Designing a minibinder for glutamyl-tRNA(Gln) synthetase

The target is glutamyl-tRNA(Gln) synthetase from Alphaproteobacteria, possibly just one domain of it.

Target sequence: MSHRLQELGIAAGEPFWLAVRGNLAKLAEVQAWWQVVSGPITPVITDAGFAASAAALLPAEPFDATTWKSWTQAVGAATGTKGKGLFMSLRQALTGLEHGPELAALLPLIGRDKALKRLAGEAA

Starting binder: SSEALKKFAKDVLKLILELIKNMSEKEKKKFKKYVEKEGKPSKKELAEFYLEMKVELGEMTEKEALDFYEILDILNQ

Here is the predicted structure of the unmutated complex.
């Protein structure tokens, strides 16, 4: 019991609001996901040619947990990009952000139509 | 995809139901008033009561709660 409470940031005998605060952090994470998923967001496109290449390689629906890895590998191969620069450029196009939830989980929620609009620089 | 969105909404519902399980005594007293008004509330209704309670307690804004209502409404589609 107390080890489990410490994993949630609560030591035995601490006020209950520490547990509630941890759960509120999870709610705030859900809101951050929903804001990106539902949009609109303002894409950050630093290289329109790269974004167009990425859009051309985006697979057909349905998207799942494997789609992000397969797509980024195809984009990297086609554009000669890799690593953090590849992932950051796509993150900024799809979310307008430099940080945030994992795109492997977000991309299926965003969906193909929104992703294409965002890669084209449209607020969607 | 709509299937992915429905799973996301189900996971959010599960998260809120876990929060209900771990409510403080103050929260339990206030939450009981919502439940006593409804005969047999659904899981979705329980989650909506929780959100309304958090807004009343000043721990969530109405605007923030609307995001969660929108997510939970996916379960109706």
């Amino acid at each position: 019991m107390s080890h489990r409470l410490q994993e949630l940031g609560i030591a035995a005998g601490e006020p209950f609001w520490l547990a509630v605060r941890g759960n509120l952090a999870k709610l705030a994470e859900v809101q951050a996901w929903w804001q990106v998923v539902s949009g609109p967001i303002t894409p950050v496109i630093t290289d329109a040619g790269f974004a167009a290449s990425a859009a051309a390689l985006l697979p057909a629906e349905p998207f799942d947990a494997t789609t992000w890895k397969s797509w980024t590998q195809a984009v990297g191969a086609a554009t000669g990009t890799k690593g953090k620069g590849l992932f950051m450029s796509l993150r900024q196009a799809l979310t307008g952000l430099e940080h945030g939830p994992e795109l492997a989980a977000l991309l299926p929620l965003i969906g193909r139509d929104k992703a294409l609009k965002r890669l084209a620089g449209e607020a969607a | 995809s709509s299937e992915a969105l429905k799973k996301f909404a189900k996971d959010v519902l599960k998260l809120i139901l876990e929060l209900i399980k771990n409510m403080s005594e103050k929260e339990k007293k206030k939450f009981k008033k919502y439940v006593e008004k409804e005969g047999k509330p659904s899981k979705k209704e329980l989650a909506e009561f929780y959100l309304e309670m958090k807004v009343e307690l000043g721990e969530m804004t109405e605007k923030e709660a609307l995001d969660f209502y929108e997510i939970l409404d996916i379960l109706n589609q």

All structures and binding effects here are computed predictions, not measurements.

Can you say whether L19P helps the binder attach better than the starting design, our first parent sequence? No, it is predicted to attach less well. Binder Leu19, in the first helix, rests against target Asn23 and Leu27. Proline keeps only Asn23 and the binder shifts, so the lost hydrophobic contact may matter in this setting.

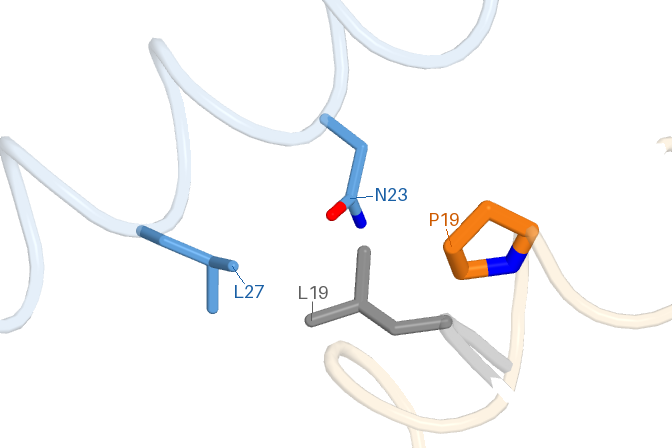
L19P near target Asn23 and Leu27, with the old side chain gray, the new one orange and target residues blue. Throughout, dashed lines are the polar contacts of just the one model drawn; only those that persist from model to model count as bonds in the text.

Does L19V together with I71F improve binding? No, predicted binding is much worse, and no reliable bound arrangement emerges. Valine shortens the side chain facing target Leu27, while phenylalanine adds bulk where binder Ile71, in the fourth helix, meets target Trp34. Either could be responsible.

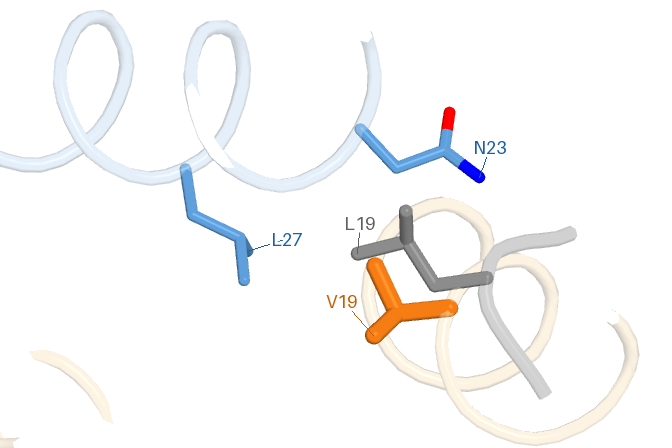
L19V with target Asn23 and Leu27.

What happens to affinity when D67Y and F68Y are introduced? Predicted affinity falls. Binder Tyr67 trades aspartate's hydrogen bond to target Gln31 for one to Gln35, and Tyr68 adds bonds to target Gln31 and the Leu27 backbone. However, the binder shifts and its Glu64 loses a backbone bond to Gln31. New hydrogen bonds need not mean a better fit.

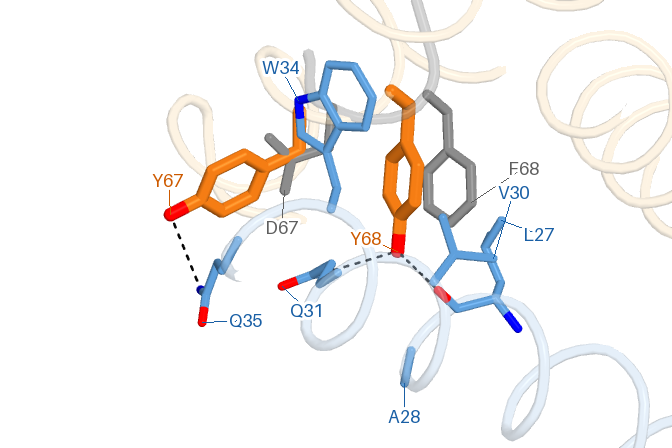
D67Y and F68Y with target Leu27, Val30, Gln31, Trp34 and Gln35.

True or false: with E64K and F68R, the binder no longer binds as well as the parent sequence? True, it is predicted to bind far less well and cannot be placed with confidence. Binder Glu64 and Phe68 both meet target Gln31, and Phe68 also covers Leu27 and Val30. Arginine plausibly suits that greasy patch poorly, though the charge reversal at 64 may contribute.

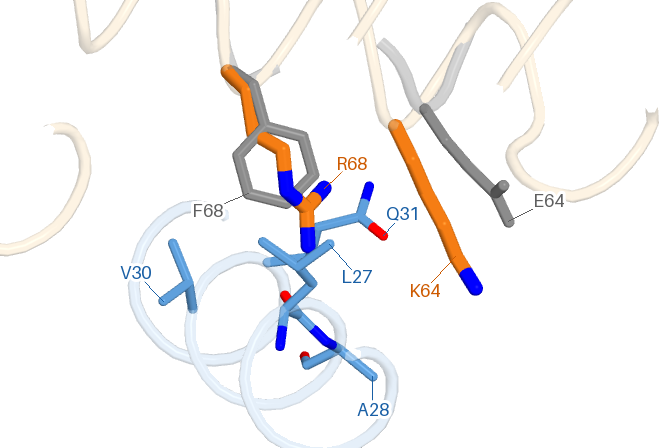
E64K and F68R, overlaid on the parent's pose, with target Leu27, Val30 and Gln31.

True or false: L19Y with K54R would boost affinity? False; computed affinity goes down. Binder Tyr19 retains leucine's contacts and bonds to the backbone of target Asn23, while Arg54 newly reaches target Leu24. The binder also moves, losing its Glu64 backbone bond to target Gln31, which may outweigh those gains.

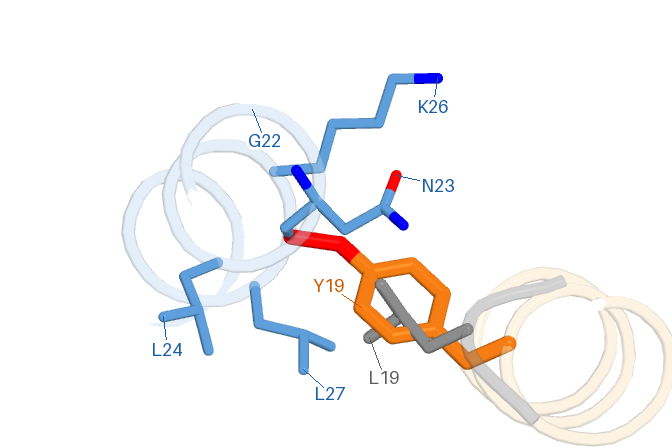
L19Y with target Asn23, Leu24 and Leu27.

Would you expect tighter attachment after L19K and I74L? The prediction is far weaker attachment, with no dependable placement. Lysine brings a charge beside hydrophobic target Leu27, and leucine reshapes the side chain at binder position 74 that leans on target Trp34. Their effects cannot be separated.

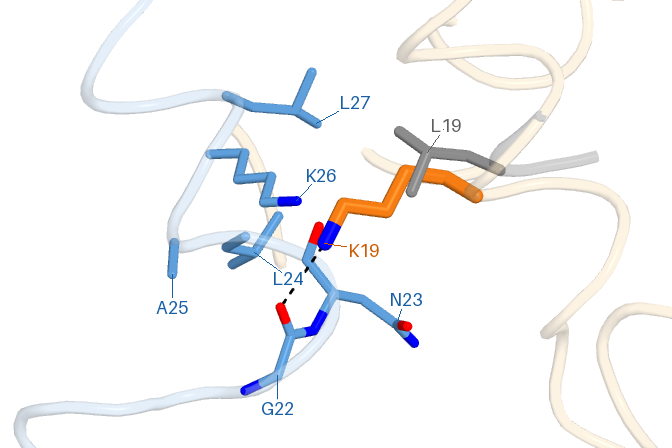
L19K with target Asn23, Lys26 and Leu27.

Does F49D with D67N improve binding? Yes, predicted binding improves, and this candidate becomes the parent sequence. Binder position 49, in the third helix, has no lasting target contact before or after. Asn67, like aspartate, bonds to target Gln31 and rests on Trp34. A neutral amide may sit more comfortably there, but the unchanged contacts neither explain the gain nor single out one substitution.

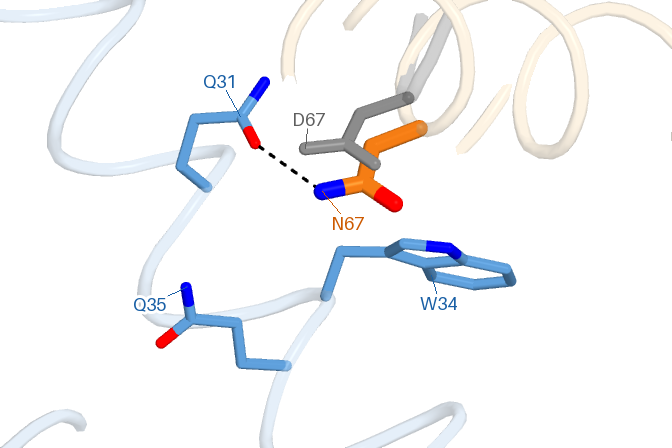
D67N with target Gln31, Trp34 and Gln35.

What does L5V do to affinity? Modeled affinity falls. Binder position 5 touches target Leu109 either way, but the shorter valine probably fills the space less well and is less suited to a helix.

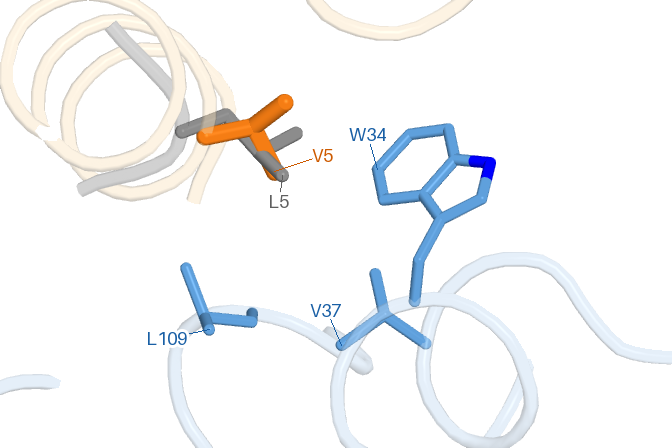
L5V with target Trp34, Val37 and Leu109.

True or false: F8M leaves the binder weaker than the parent sequence? True, and the predicted loss is large. In the parent, binder Phe8 nestles among target Trp17, Trp33, Trp34 and Leu109. Methionine keeps only Trp34 and Leu109, suggesting that a flexible chain cannot replace a flat ring among these tryptophans.

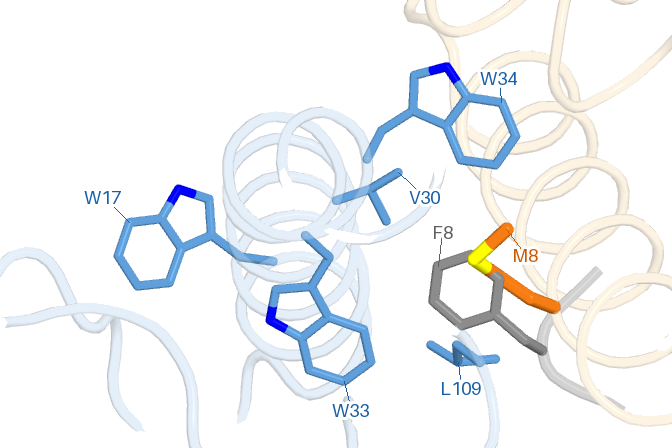
F8M with target Trp17, Trp33, Trp34 and Leu109.

True or false: F8W with I71M would raise affinity? False; predicted affinity drops. Binder Trp8 exchanges target Trp17 for Val30, and Met71 reaches Val30 as well as Trp34. Meanwhile, binder Glu70 stops resting against target Trp34. The new side chains may crowd this area, though neither can be blamed alone.

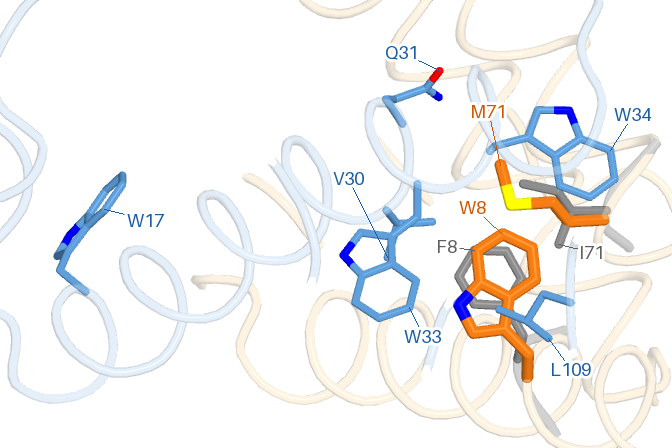
F8W and I71M with target Trp17, Val30, Trp33, Trp34 and Leu109.

Can you tell whether D11Y and L19P make the binder attach better? Yes, it is predicted to attach better, and both substitutions enter the parent sequence. Binder position 11 leaves target Trp17 and only grazes Lys26 and Val30, while Pro19 gives up Leu27 and just brushes Asn23. Elsewhere, binder Ser1 gains a hydrogen bond to target Glu61, and binder Leu15 a backbone bond to target Asn23. Since L19P alone hurt the starting design, its effect may depend on the surrounding sequence, or Tyr11 may outweigh it.

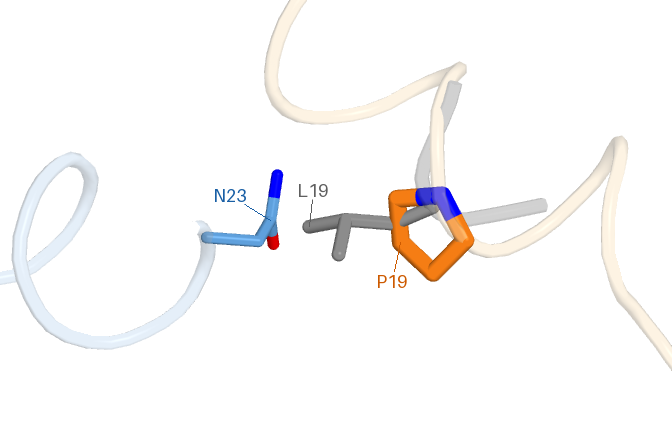
L19P near target Asn23, with the old binder overlaid on the new pose.

Is binding improved by L5I with L15Q? No, it is predicted to be much worse. Binder Ile5 still meets target Leu109. Gln15 keeps the backbone bond to target Asn23 but loses leucine's packing on Lys26 and Leu27, and binder Ser1 loses its bonds to target Glu61 and Phe63. The lost hydrophobic cover is a likely cause, although L5I may share the blame.

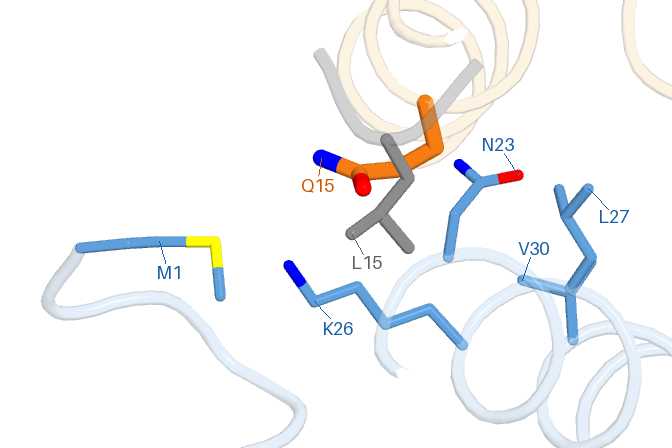
L15Q with target Asn23, Lys26, Leu27 and Val30.

How does affinity respond to F8H and K26Q? Computed affinity falls sharply, and the binder's position becomes uncertain. Binder Lys26, in the second helix, has no regular target contact. That points suspicion toward histidine, which is smaller and more polar than the phenylalanine lying against target Trp33, Trp34 and Leu109.

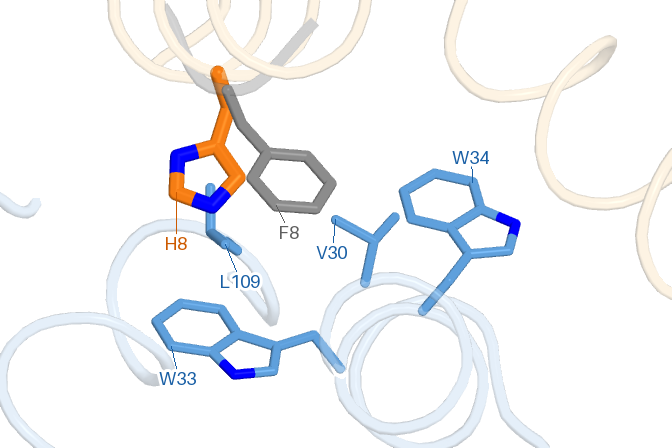
F8H, overlaid on the parent's pose, with target Trp33, Trp34 and Leu109.

True or false: with F8Y, the binder no longer matches the parent sequence? True, predicted binding is far weaker, with no trustworthy arrangement on the target. The only addition is a hydroxyl, so the hydrophobic site at target Trp33, Trp34 and Leu109 apparently lacks room or a bonding partner for it.

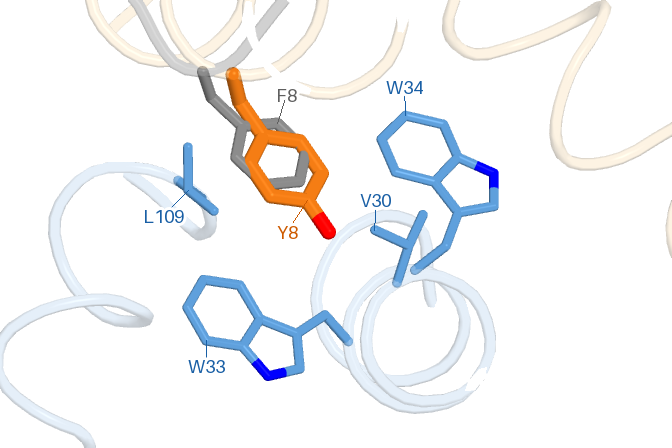
F8Y with target Val30, Trp33, Trp34 and Leu109.

True or false: N67E would strengthen binding? False; modeled affinity drops steeply, and no convincing complex forms. Binder Asn67 bonds to target Gln31 beside Trp34. Aspartate made the same contacts, so glutamate's extra length, perhaps together with its charge, is a likelier problem than charge alone.

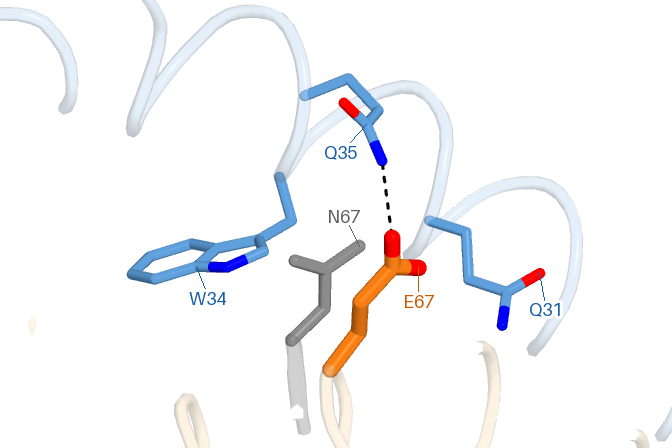
N67E with target Gln31, Trp34 and Gln35.

Do you think the binder attaches better after E52K? Yes, the prediction improves, and Lys52 joins the parent sequence. Neither side chain at this third-helix position touches the target consistently, so contacts do not explain the result. Reversing the charge might affect the binder's fold or its longer-range electrostatics.

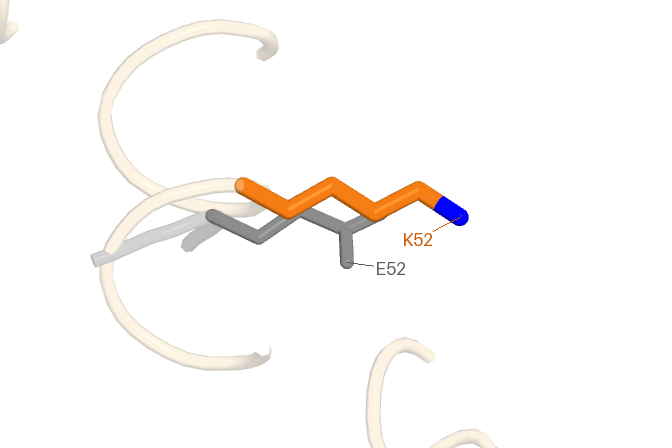
E52K, with no target residue close enough to be drawn.

Does L15M with F68H improve binding? No, predicted binding worsens. Binder Met15 extends to target Val30 but loses the backbone bond to Asn23. His68 stays on target Leu27 and Val30, exchanging packing on Gln31 for a hydrogen bond. The binder shifts, and these trades apparently fail to replace the original hydrophobic fit.

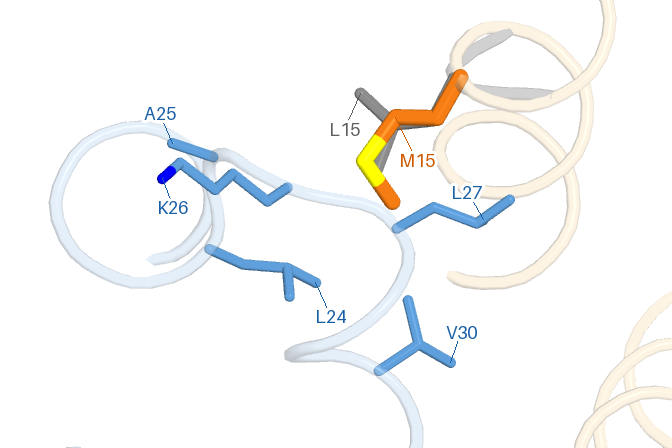
L15M with target Lys26, Leu27 and Val30, the old binder overlaid on the new pose.

What happens to affinity with E64Q and I71T? It is predicted to fall greatly, leaving no clear binding position. Glutamine could in principle preserve binder Glu64's backbone bond to target Gln31. Threonine offers target Trp34 less hydrophobic surface than isoleucine, making it a plausible but unproven cause.

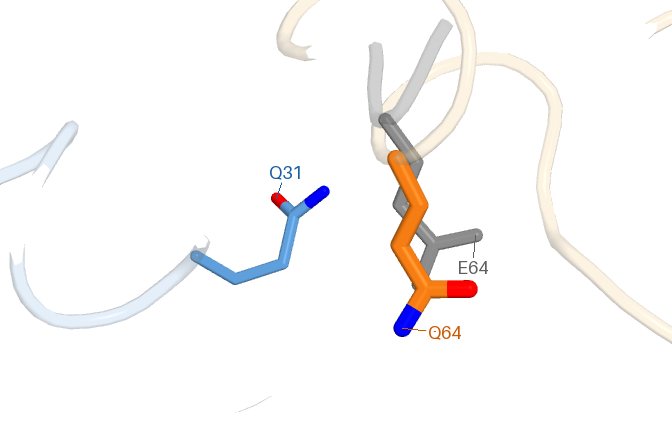
E64Q with target Gln31.

True or false: I16V makes the binder weaker than the parent sequence? False; it is predicted to bind about as well, and the parent stays unchanged. Both side chains only skim target Leu27, so losing a methyl group here probably costs little.

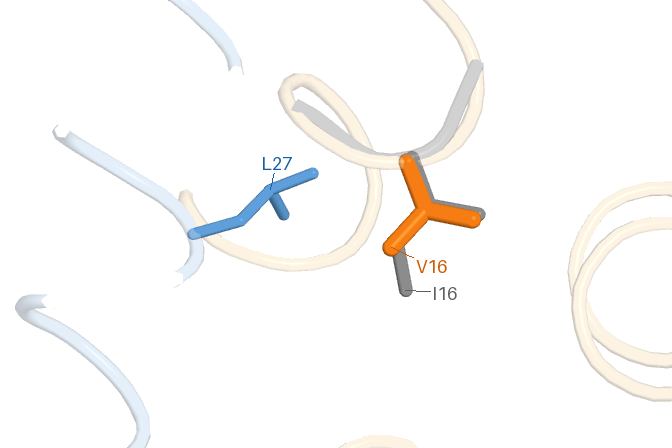
I16V with target Leu27.

The best design carries D11Y, L19P, F49D, E52K and D67N. It is predicted to bind far better than the starting binder, with a confidently modeled interface.

Final binder: SSEALKKFAKYVLKLILEPIKNMSEKEKKKFKKYVEKEGKPSKKELAEDYLKMKVELGEMTEKEALNFYEILDILNQ

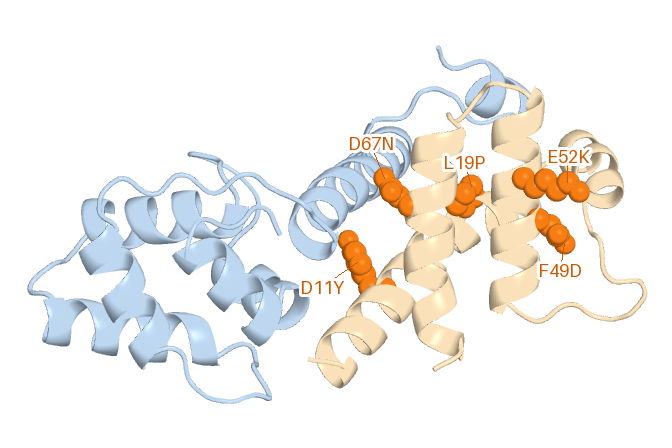
The final complex, with the target pale blue, the binder pale orange and side chains that differ from the start as orange spheres.

The predictions favor a close hydrophobic fit from the binder's first and fourth helices. In the first, they favor Phe8 against target Trp33, Trp34 and Leu109, Leu5 against Leu109, and Leu15 against Lys26 and Leu27. Binder Ala4 and Val12 add packing on target Pro108 and Val30, while binder Ser1 bonds to target Glu61 and the backbones of Phe63 and Pro108.

In the fourth helix, they favor Phe68 over target Leu27, Val30 and Gln31, with Ile71 and Ile74 on target Trp34, although these positions were only changed in paired substitutions. Polar side chains border this patch: binder Glu64 and the short Asn67 bond to target Gln31, and binder Glu70 to target Trp34.

The predictions argue against replacing binder Phe8, even with another aromatic residue, and against valine at 5 or glutamate at 67. They also tend to disfavor polar side chains at binder positions 15, 68 and 71, and extra hydrogen bonds that come with a displaced binder. Position 16 tolerates valine, while proline at 19 is favored only alongside the other retained substitutions.